# Fitting a nanobody around a tyrosine loop

A tyrosine sits on a loop in the middle of this binding site, close to a strand bearing valines and a helix carrying both positive and negative charge. It belongs to our target, a pyridoxamine 5'-phosphate oxidase N-terminal domain-containing protein, and the binder is a 116-residue nanobody. Every structure and binding change here is a computational prediction, not an observation.

Target sequence: MNYEEALPFLRKNHKGVVSTTRPDGSTHSSIVVCGIYREKPTFVSVYPKSQKIENLRRNPNCTLVSVTGDWRNYAVVEGTVLMTDYDSFDNESMRIKLREAYMSCSDTPHPNWEEYDKAMVQQKAVIVSIDPRRVYGLLR

Starting nanobody: QVQLVESGGGLVQPGGRLRLSCAASGFISIIEFMQWYRQSPGTERELVAAIEINDGRADYGDSVKGRFTISRDNAKTTVYLEMNSLKPEDTATYYCSALTQFGMYWGRGTQVTVSS

Here is the predicted structure of the unmutated complex.
């Protein structure tokens, strides 16, 4: 399976698990809501000091498992992350990007975009996109 | 949809202690952090404490460090705030919030009053 084959599934399925590497080399796994933003598997972290973000800043390699609730379909993406954050972009640019990333990871718009924008700035949210290196899974 | 219900507020004397609880329900698997905020009349909401749900890492506001402890029930989606050495300045409405990639959810608050 290559990334192009997995892409339609990754656009539609928002249930994922991301695995990152701790300082001691052990694996940390967490549930994310994911999608495709600018052609890359993407999730948003709402706290840059979260374990997964701290791990990814030190070691950008990660694995995303996107799996359906019935366990019948899944895709795994291994790759290195690119972070879009308030260190790299101003607040207005991040506001636009975060709303776009939101819509890539959700089937419905946010009920109050102004409240969303305020929360994202306050928490210094990070858009995490994966540059794929290896893709595998089972899609039917 | 995440719903939050706070409890455990009340009236206590200076130097006393209280334990606040926040029960989360609904789509709780998307919660990254749970937080306690407080607000006195005429002031803005102040972050008191935060905890990462996945691994229990906690952070505190400067005014409460060493006196308050945030924790979670690993079997349930309940977060606690243990409040020790309470001062009149701690009098406020305490709000629980849940932080997700879709924004923040808030409880209705619980009143804490520290008075002799």
């Amino acid at each position: 399976m290559n990334y192009e084959e997995a892409l339609p599934f990754l656009r539609k399925n928002h249930k994922g698990v991301v695995s990152t590497t701790r300082p001691d080399g052990s694996t940390h796994s967490s549930i994310v809501v994911c999608g495709i933003y600018r052609e890359k598997p993407t999730f948003v972290s709402v706290y840059p000091k979260s374990q997964k973000i701290e791990n990814l800043r030190r070691n950008p390699n990660c694995t995303l498992v996107s799996v359906t609730g019935d366990w019948r379909n899944y895709a795994v993406v291994e790759g290195t992350v690119l972070m879009t954050d308030y260190d790299s972009f101003d607040n207005e640019s991040m506001r636009i990007k975060l709303r776009e990333a939101y819509m890539s990871c959700s089937d419905t718009p946010h009920p109050n975009w102004e409240e969303y924008d305020k929360a994202m700035v306050q928490q210094k949210a990070v858009i995490v996109s994966i540059d794929p290196r290896r893709v595998y899974g089972l899609l039917r | 949809q995440v719903q939050l219900v706070e409890s455990g507020g009340g009236l206590v004397q200076p130097g006393g202690r209280l334990r606040l609880s926040c029960a989360a329900s609904g789509f709780i698997s998307i919660i990254e952090f749970m937080q306690w905020y407080r607000q006195s009349p005429g002031t803005e909401r102040e972050l008191v404490a935060a905890i990462e749900i996945n691994d229990g890492r906690a952070d505190y506001g400067d005014s409460v460090k060493g006196r308050f402890t945030i924790s979670r029930d690993n079997a349930k989606t309940t977060v606690y705030l243990e409040m020790n050495s309470l001062k009149p300045e701690d009098t406020a409405t305490y709000y629980c919030s849940a932080l997700t990639q879709f924004g923040m959810y808030w409880g209705r608050g619980t009143q804490v009053t520290v008075s002799s």

Numbering runs sequentially along each chain, with no antibody scheme. Each step mutates the best design so far and is compared with it.

## The CDR loops and their starting contacts

Problem: Might the S29R, Q101N, G103S variant be expected to bind the target more poorly?

Solution: No; predicted binding is similar, so the starting design stays. In CDR3, the shorter Asn101 still rests on target Val33 but loses the hydrogen bond Gln101 makes to its backbone. Binder Ser103 only grazes target His110, and Arg29 in CDR1 finds no lasting partner. New hydrogen bonds to target Gln123 may offset the losses.

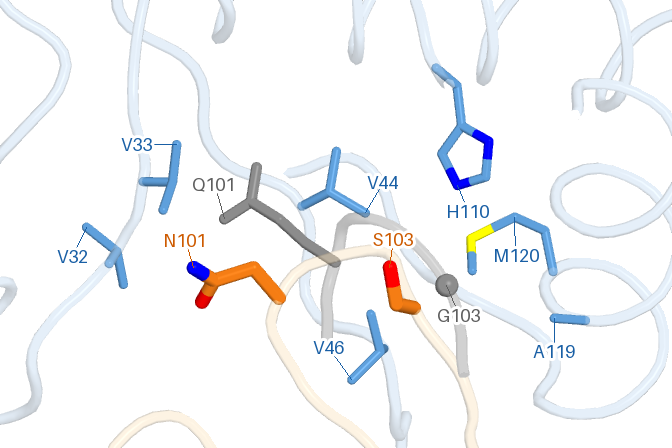
Q101N and G103S near target Val33 and His110, with old side chains gray, new ones orange and target residues blue. In every panel, a dashed line is a polar contact in that particular model; the description keeps to bonds found in a majority of the models.

Problem: Is the R57K, G103S variant a weaker or stronger partner for the target?

Solution: Apparently neither, according to the model, and the mutations are dropped. In CDR2, lysine preserves arginine's salt bridge to target Glu54 and hydrogen bond to the Lys49 backbone, though not its packing on Gln51. Binder Ser103 adds a hydrogen bond to target His110. Either positive side chain seems workable at 57.

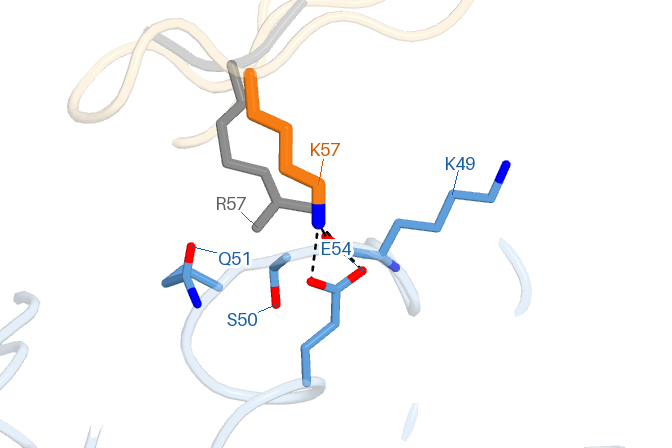
R57K beside target Lys49, Gln51 and Glu54.

Problem: Would F102L strengthen how the binder grips the target?

Solution: No, the predicted grip weakens. Phe102 in CDR3 lies against target Val33 and Tyr102 while its backbone hydrogen-bonds to His110. The leucine variant cannot be placed reliably, so its contacts are unknown, but a flat aromatic ring plausibly suits this patch better than a smaller, branched chain.

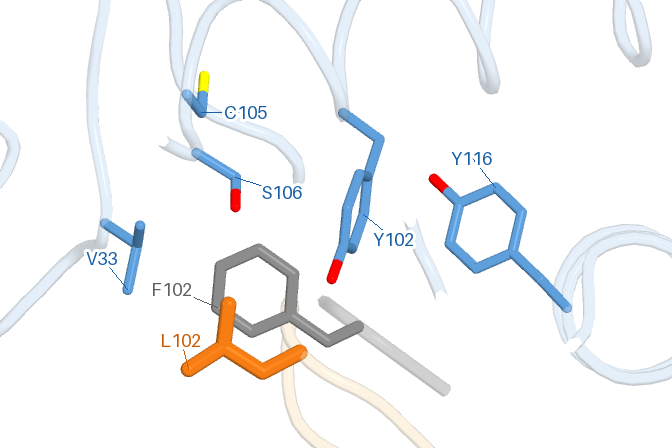
F102L beside target Val33 and Tyr102.

Problem: What is the predicted binding consequence of E32Q with G103I?

Solution: Decline. Glu32 in CDR1 forms a salt bridge with target Lys52 and a hydrogen bond to the Val46 backbone. Glutamine removes that charge, while isoleucine adds bulk where binder Gly103 skims a target helix. Either could be responsible, and the model settles on no trustworthy arrangement.

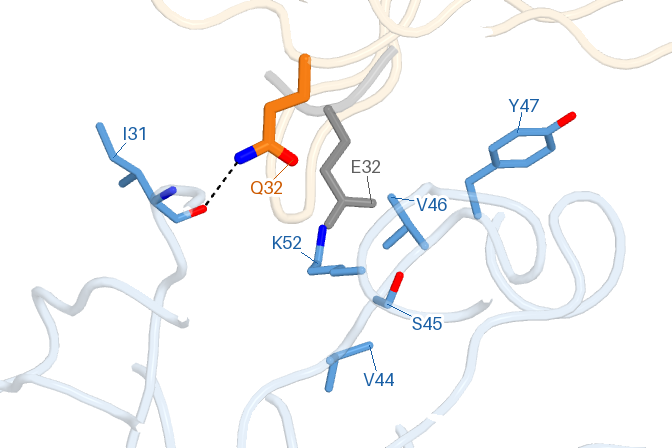
E32Q near target Val46 and Lys52.

Problem: What happens to binding in the I30L, T100D variant?

Solution: It is predicted to go up, making this the best design so far. In CDR1, Ile30 only brushes target Val33, whereas Leu30 nestles against target Ile31 and Val33. Asp100 in CDR3 remains marginal. Elsewhere, binder Gln35 and Tyr37 gain hydrogen bonds to target Gln123, as binder Asp59 does to target Tyr47. Better hydrophobic fit is plausible, but neither mutation is tested alone.

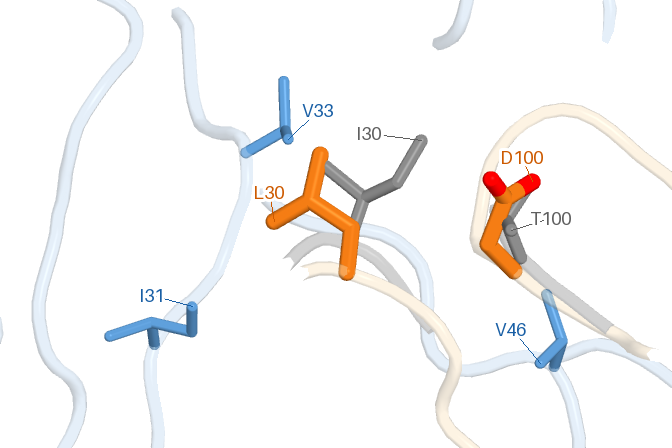
I30L and T100D with target Ile31, Val33 and Val46.

## The target's Tyr47 loop and its neighbors

Problem: Could you please tell me whether the E52N, G103A variant loses or gains affinity relative to the best design so far?

Solution: It loses a great deal of predicted affinity. Glu52 in CDR2 lies along target Ser50 and Gln51 and hydrogen-bonds to the Gln51 backbone. The shorter, neutral asparagine hardly reaches Ser50, which may explain the loss, although binder Ala103, just touching target His110, could contribute.

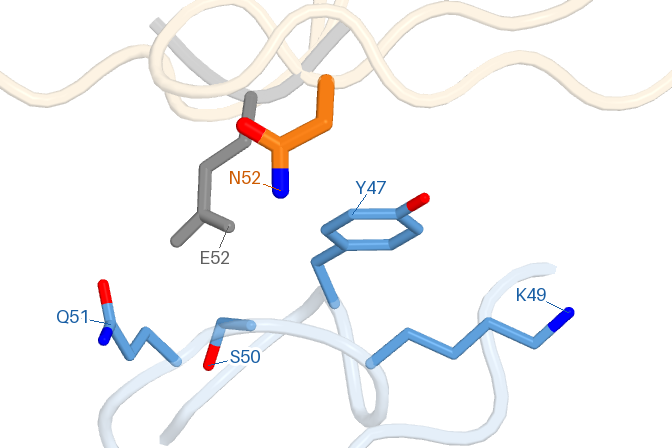
E52N beside target Ser50 and Gln51.

Problem: Might the E32H, F33W, D55Y variant be expected to bind more poorly?

Solution: Yes, much poorer binding is expected. The binder gives up the negative charge facing target Lys52, enlarges the ring resting on target Tyr47 and Ser50, and adds another ring near target Gln51. No dependable structure emerges to separate lost charge from crowding.

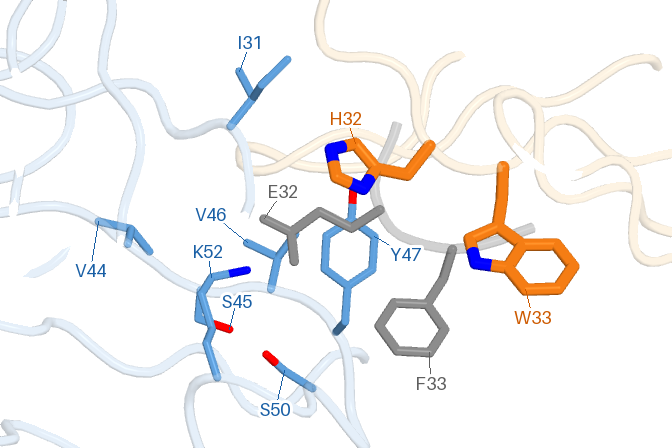
E32H and F33W near target Tyr47, Ser50 and Lys52.

Problem: Is the E52M variant a weaker or stronger partner?

Solution: Weaker, the prediction suggests. Methionine leans on target Tyr47 and cannot replace glutamate's hydrogen bond to the Gln51 backbone. The nanobody shifts, and its Glu32 loses the salt bridge to target Lys52. This lone mutation suggests that binder Glu52 helps position the wider interface.

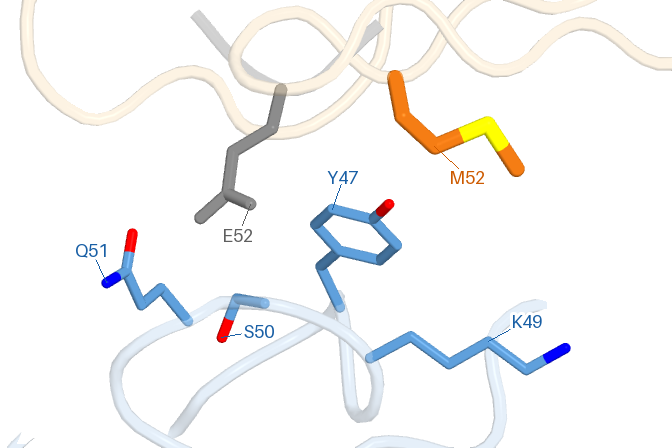
E52M beside target Tyr47, Ser50 and Gln51.

Problem: Would D59F, Q101M and F102T together strengthen the grip?

Solution: No, the modelled grip weakens sharply. Binder Asp59 pairs with target Lys49 and hydrogen-bonds to Tyr47, while binder Gln101 and Phe102 cover target Val33. Removing a charge, an amide and a ring from these spots leaves no credible placement, and the blame cannot be divided.

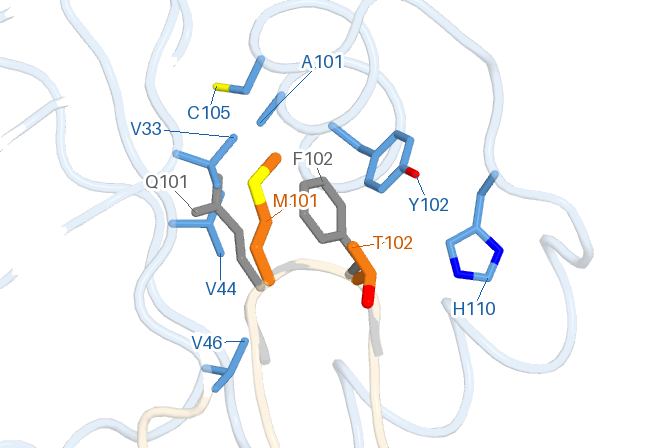
Q101M and F102T near target Val33, Val44 and Tyr102.

Problem: What verdict describes the predicted effect of Q35H with E52Q?

Solution: Decline. Binder His35 loses the hydrogen bond that Gln35 makes to target Gln123. Binder Gln52, though nearly glutamate's shape, leaves the target's Gln51 backbone for Tyr47. A charged carboxylate may be the better hydrogen-bond acceptor here, but the two effects are entangled.

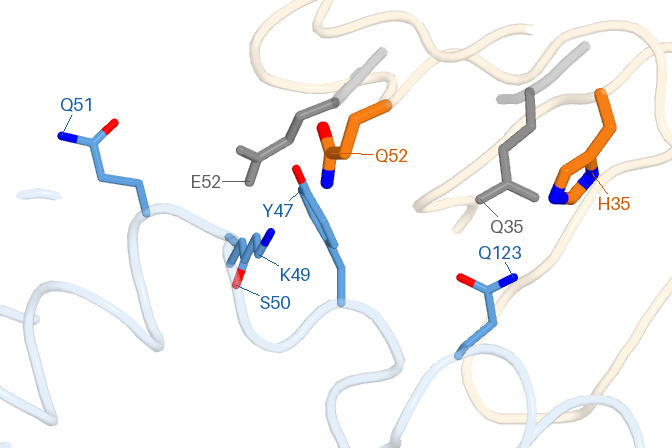
E52Q and Q35H with target Tyr47, Gln51 and Gln123.

## Around the target's Val46 and Gln123

Problem: What happens to binding with M34V, N54G and L99G?

Solution: It goes up substantially in the model, and all three mutations carry forward. Leu99 in CDR3 presses on target Val46 and Gln123, whereas glycine scarcely meets Val46. Binder Gly54 gives up a hydrogen bond to target His28, and binder position 34 has no steady contact before or after. Meanwhile, binder Glu32 gains hydrogen bonds to target Ser45 and the Val46 backbone. Removing bulk may let CDR1 seat more closely, though no single mutation can take the credit.

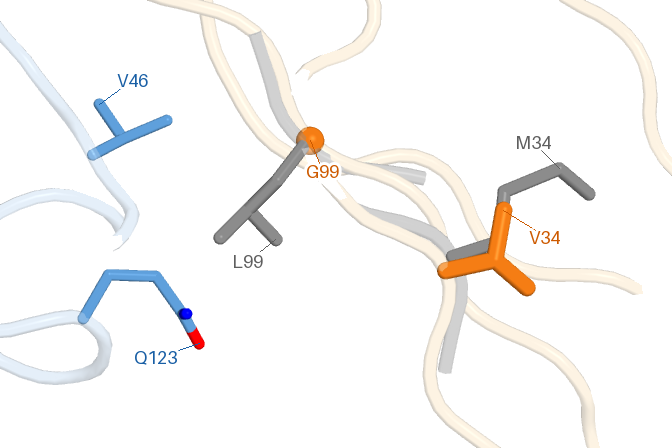
L99G and M34V with target Val46 and Gln123.

Problem: Would you kindly say whether the E32K, R57Y, F102Y variant loses or gains affinity?

Solution: It loses heavily in predicted affinity. Binder Lys32 would bring a positive charge toward target Lys52, and binder Tyr57 cannot keep the salt bridge to target Glu54. The CDR3 ring also acquires a hydroxyl. Mismatched charge is a reasonable suspect, but the complex is too uncertain to inspect.

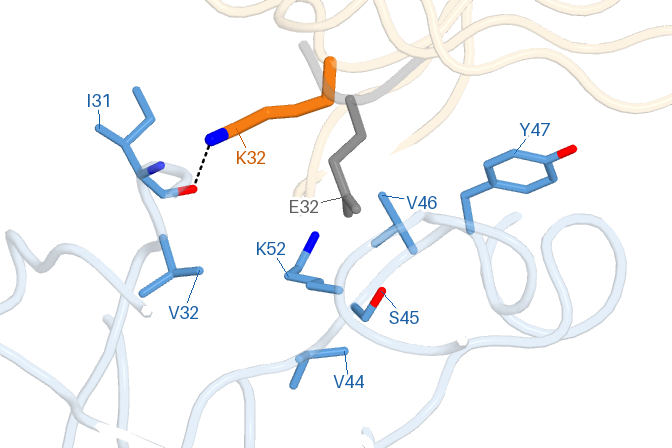
E32K near target Ser45, Val46 and Lys52.

Problem: Might the E32G, F33W, F102W variant be expected to bind more poorly?

Solution: Yes, far poorer binding is expected. Glycine erases binder Glu32's contacts with target Ser45, Val46, Tyr47 and Lys52, and binder Glu52 lets go of the target backbone. Binder Trp102 retains phenylalanine's contacts, and Trp33 still meets target Tyr47. That points toward the missing glutamate without clearing either tryptophan.

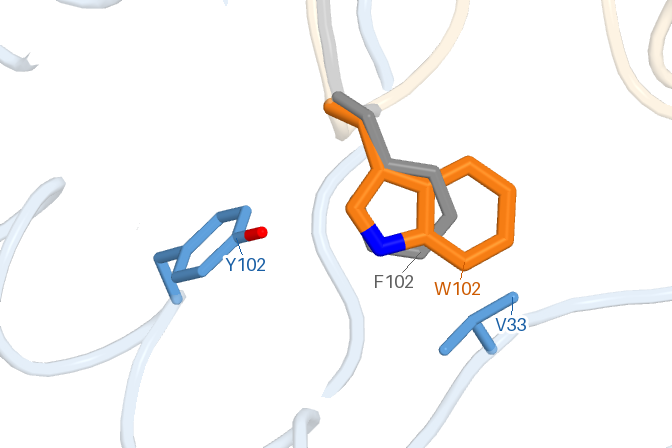
F102W beside target Val33 and Tyr102.

Problem: Is the F33L, D59L, G99S variant a weaker or stronger partner?

Solution: Apparently neither; computed binding holds level, and the mutations are not kept. Binder Leu33 retains contact with target Tyr47, while binder Leu59 trades a salt bridge with target Lys49 for packing against it. The small Ser99 in CDR3 adds a hydrogen bond to target Gln123, so gains and losses may cancel.

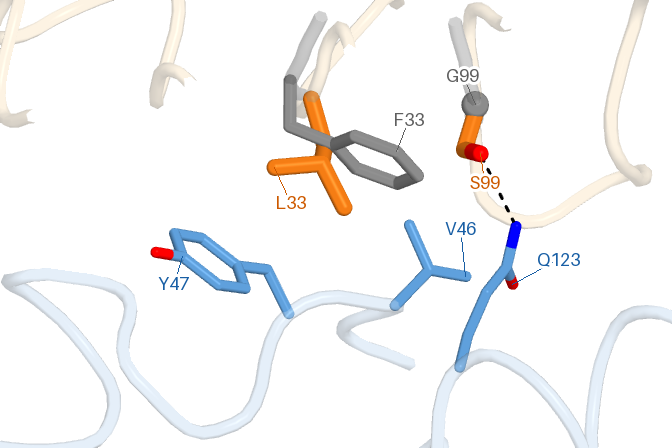
F33L and G99S with target Val46, Tyr47 and Gln123.

Problem: Would E52Y with G99W strengthen the binder's grip?

Solution: No, it greatly weakens the predicted grip. Binder Tyr52 touches target Tyr47 but lacks the bond to the Gln51 backbone. Binder Trp99 reaches target Ala119, Gln122 and Gln123, yet binder Met104 loses target Ala119 and binder Asp59 loses its salt bridge. The large rings may win contacts at their neighbors' expense.

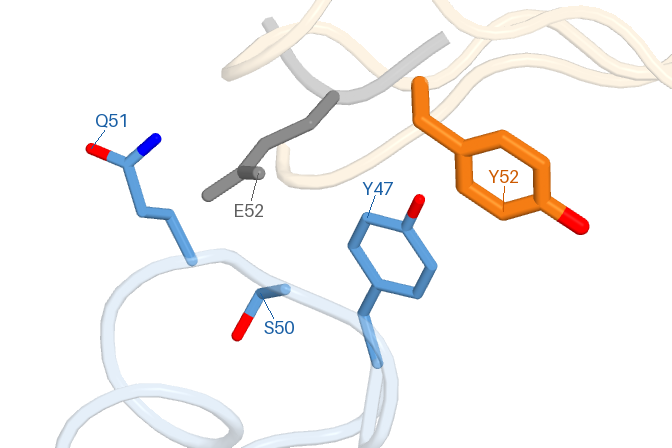
E52Y beside target Tyr47, Ser50 and Gln51.

Problem: What is the predicted binding consequence of F33V?

Solution: Improvement, and the mutation is kept. Phe33 in CDR1 spans target Val46, Tyr47 and Gln123, whereas valine rests only on Tyr47. Binder Arg57 gains a hydrogen bond to target Gln51, but binder Tyr37 and Phe102 lose contacts with target Gln122 and Val33, respectively. The contacts alone do not explain the gain; relief of crowding is one possibility.

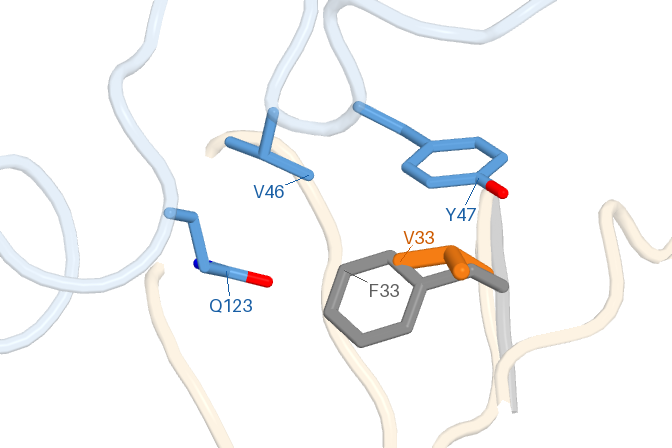
F33V near target Val46, Tyr47 and Gln123.

Problem: What happens to binding in the E32I, D55I, G99L variant?

Solution: It is predicted to fall steeply. Binder Ile32 has no polar group for target Ser45 or Lys52 and merely grazes Val46. Binder Ile55 exchanges a hydrogen bond to target His28 for packing on Gln51, and binder Leu99 again meets target Val46 and Gln123. The added hydrophobic contact apparently cannot repay the lost polar bonds.

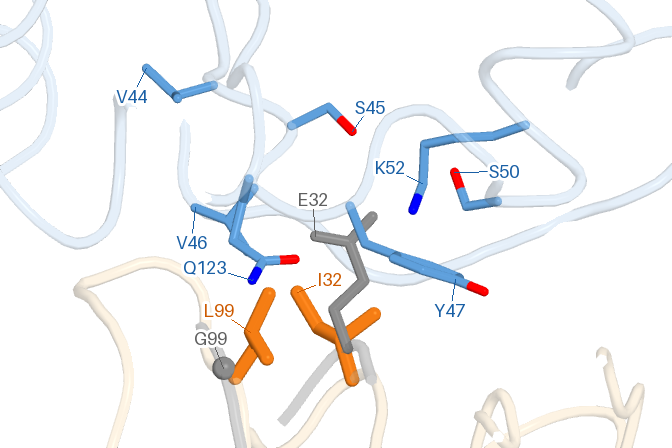
E32I and G99L with target Ser45, Val46, Lys52 and Gln123.

## The whole interface

The best design overall carries I30L, F33V, M34V, N54G, L99G and T100D. It is predicted to bind far better than the start, and its interface is modelled with confidence.

Final nanobody: QVQLVESGGGLVQPGGRLRLSCAASGFISLIEVVQWYRQSPGTERELVAAIEIGDGRADYGDSVKGRFTISRDNAKTTVYLEMNSLKPEDTATYYCSAGDQFGMYWGRGTQVTVSS

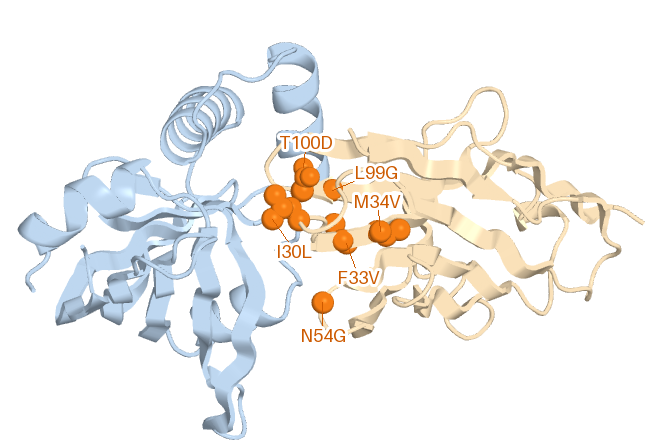
The final complex, with the target pale blue, the binder pale orange and side chains that differ from the start as orange spheres.

What does this target want? The predictions favor two binder glutamates: Glu32, facing target Ser45, Val46 and Lys52, and Glu52, bonded to the target's Gln51 backbone. Every variant replacing either fares worse, although only Glu52 is tested alone. They also favor an aromatic Phe102 on the binder against target Tyr102, and accept either arginine or lysine at binder position 57, opposite target Glu54.

Around those anchors, the predictions favor modest side chains on the binder: valine at 33 against target Tyr47 and, on evidence from combined mutations, leucine at 30 against target Val33 and glycine or perhaps serine at 99. They argue against neutralizing or reversing the glutamates and, more tentatively, against large rings at binder positions 33 and 99.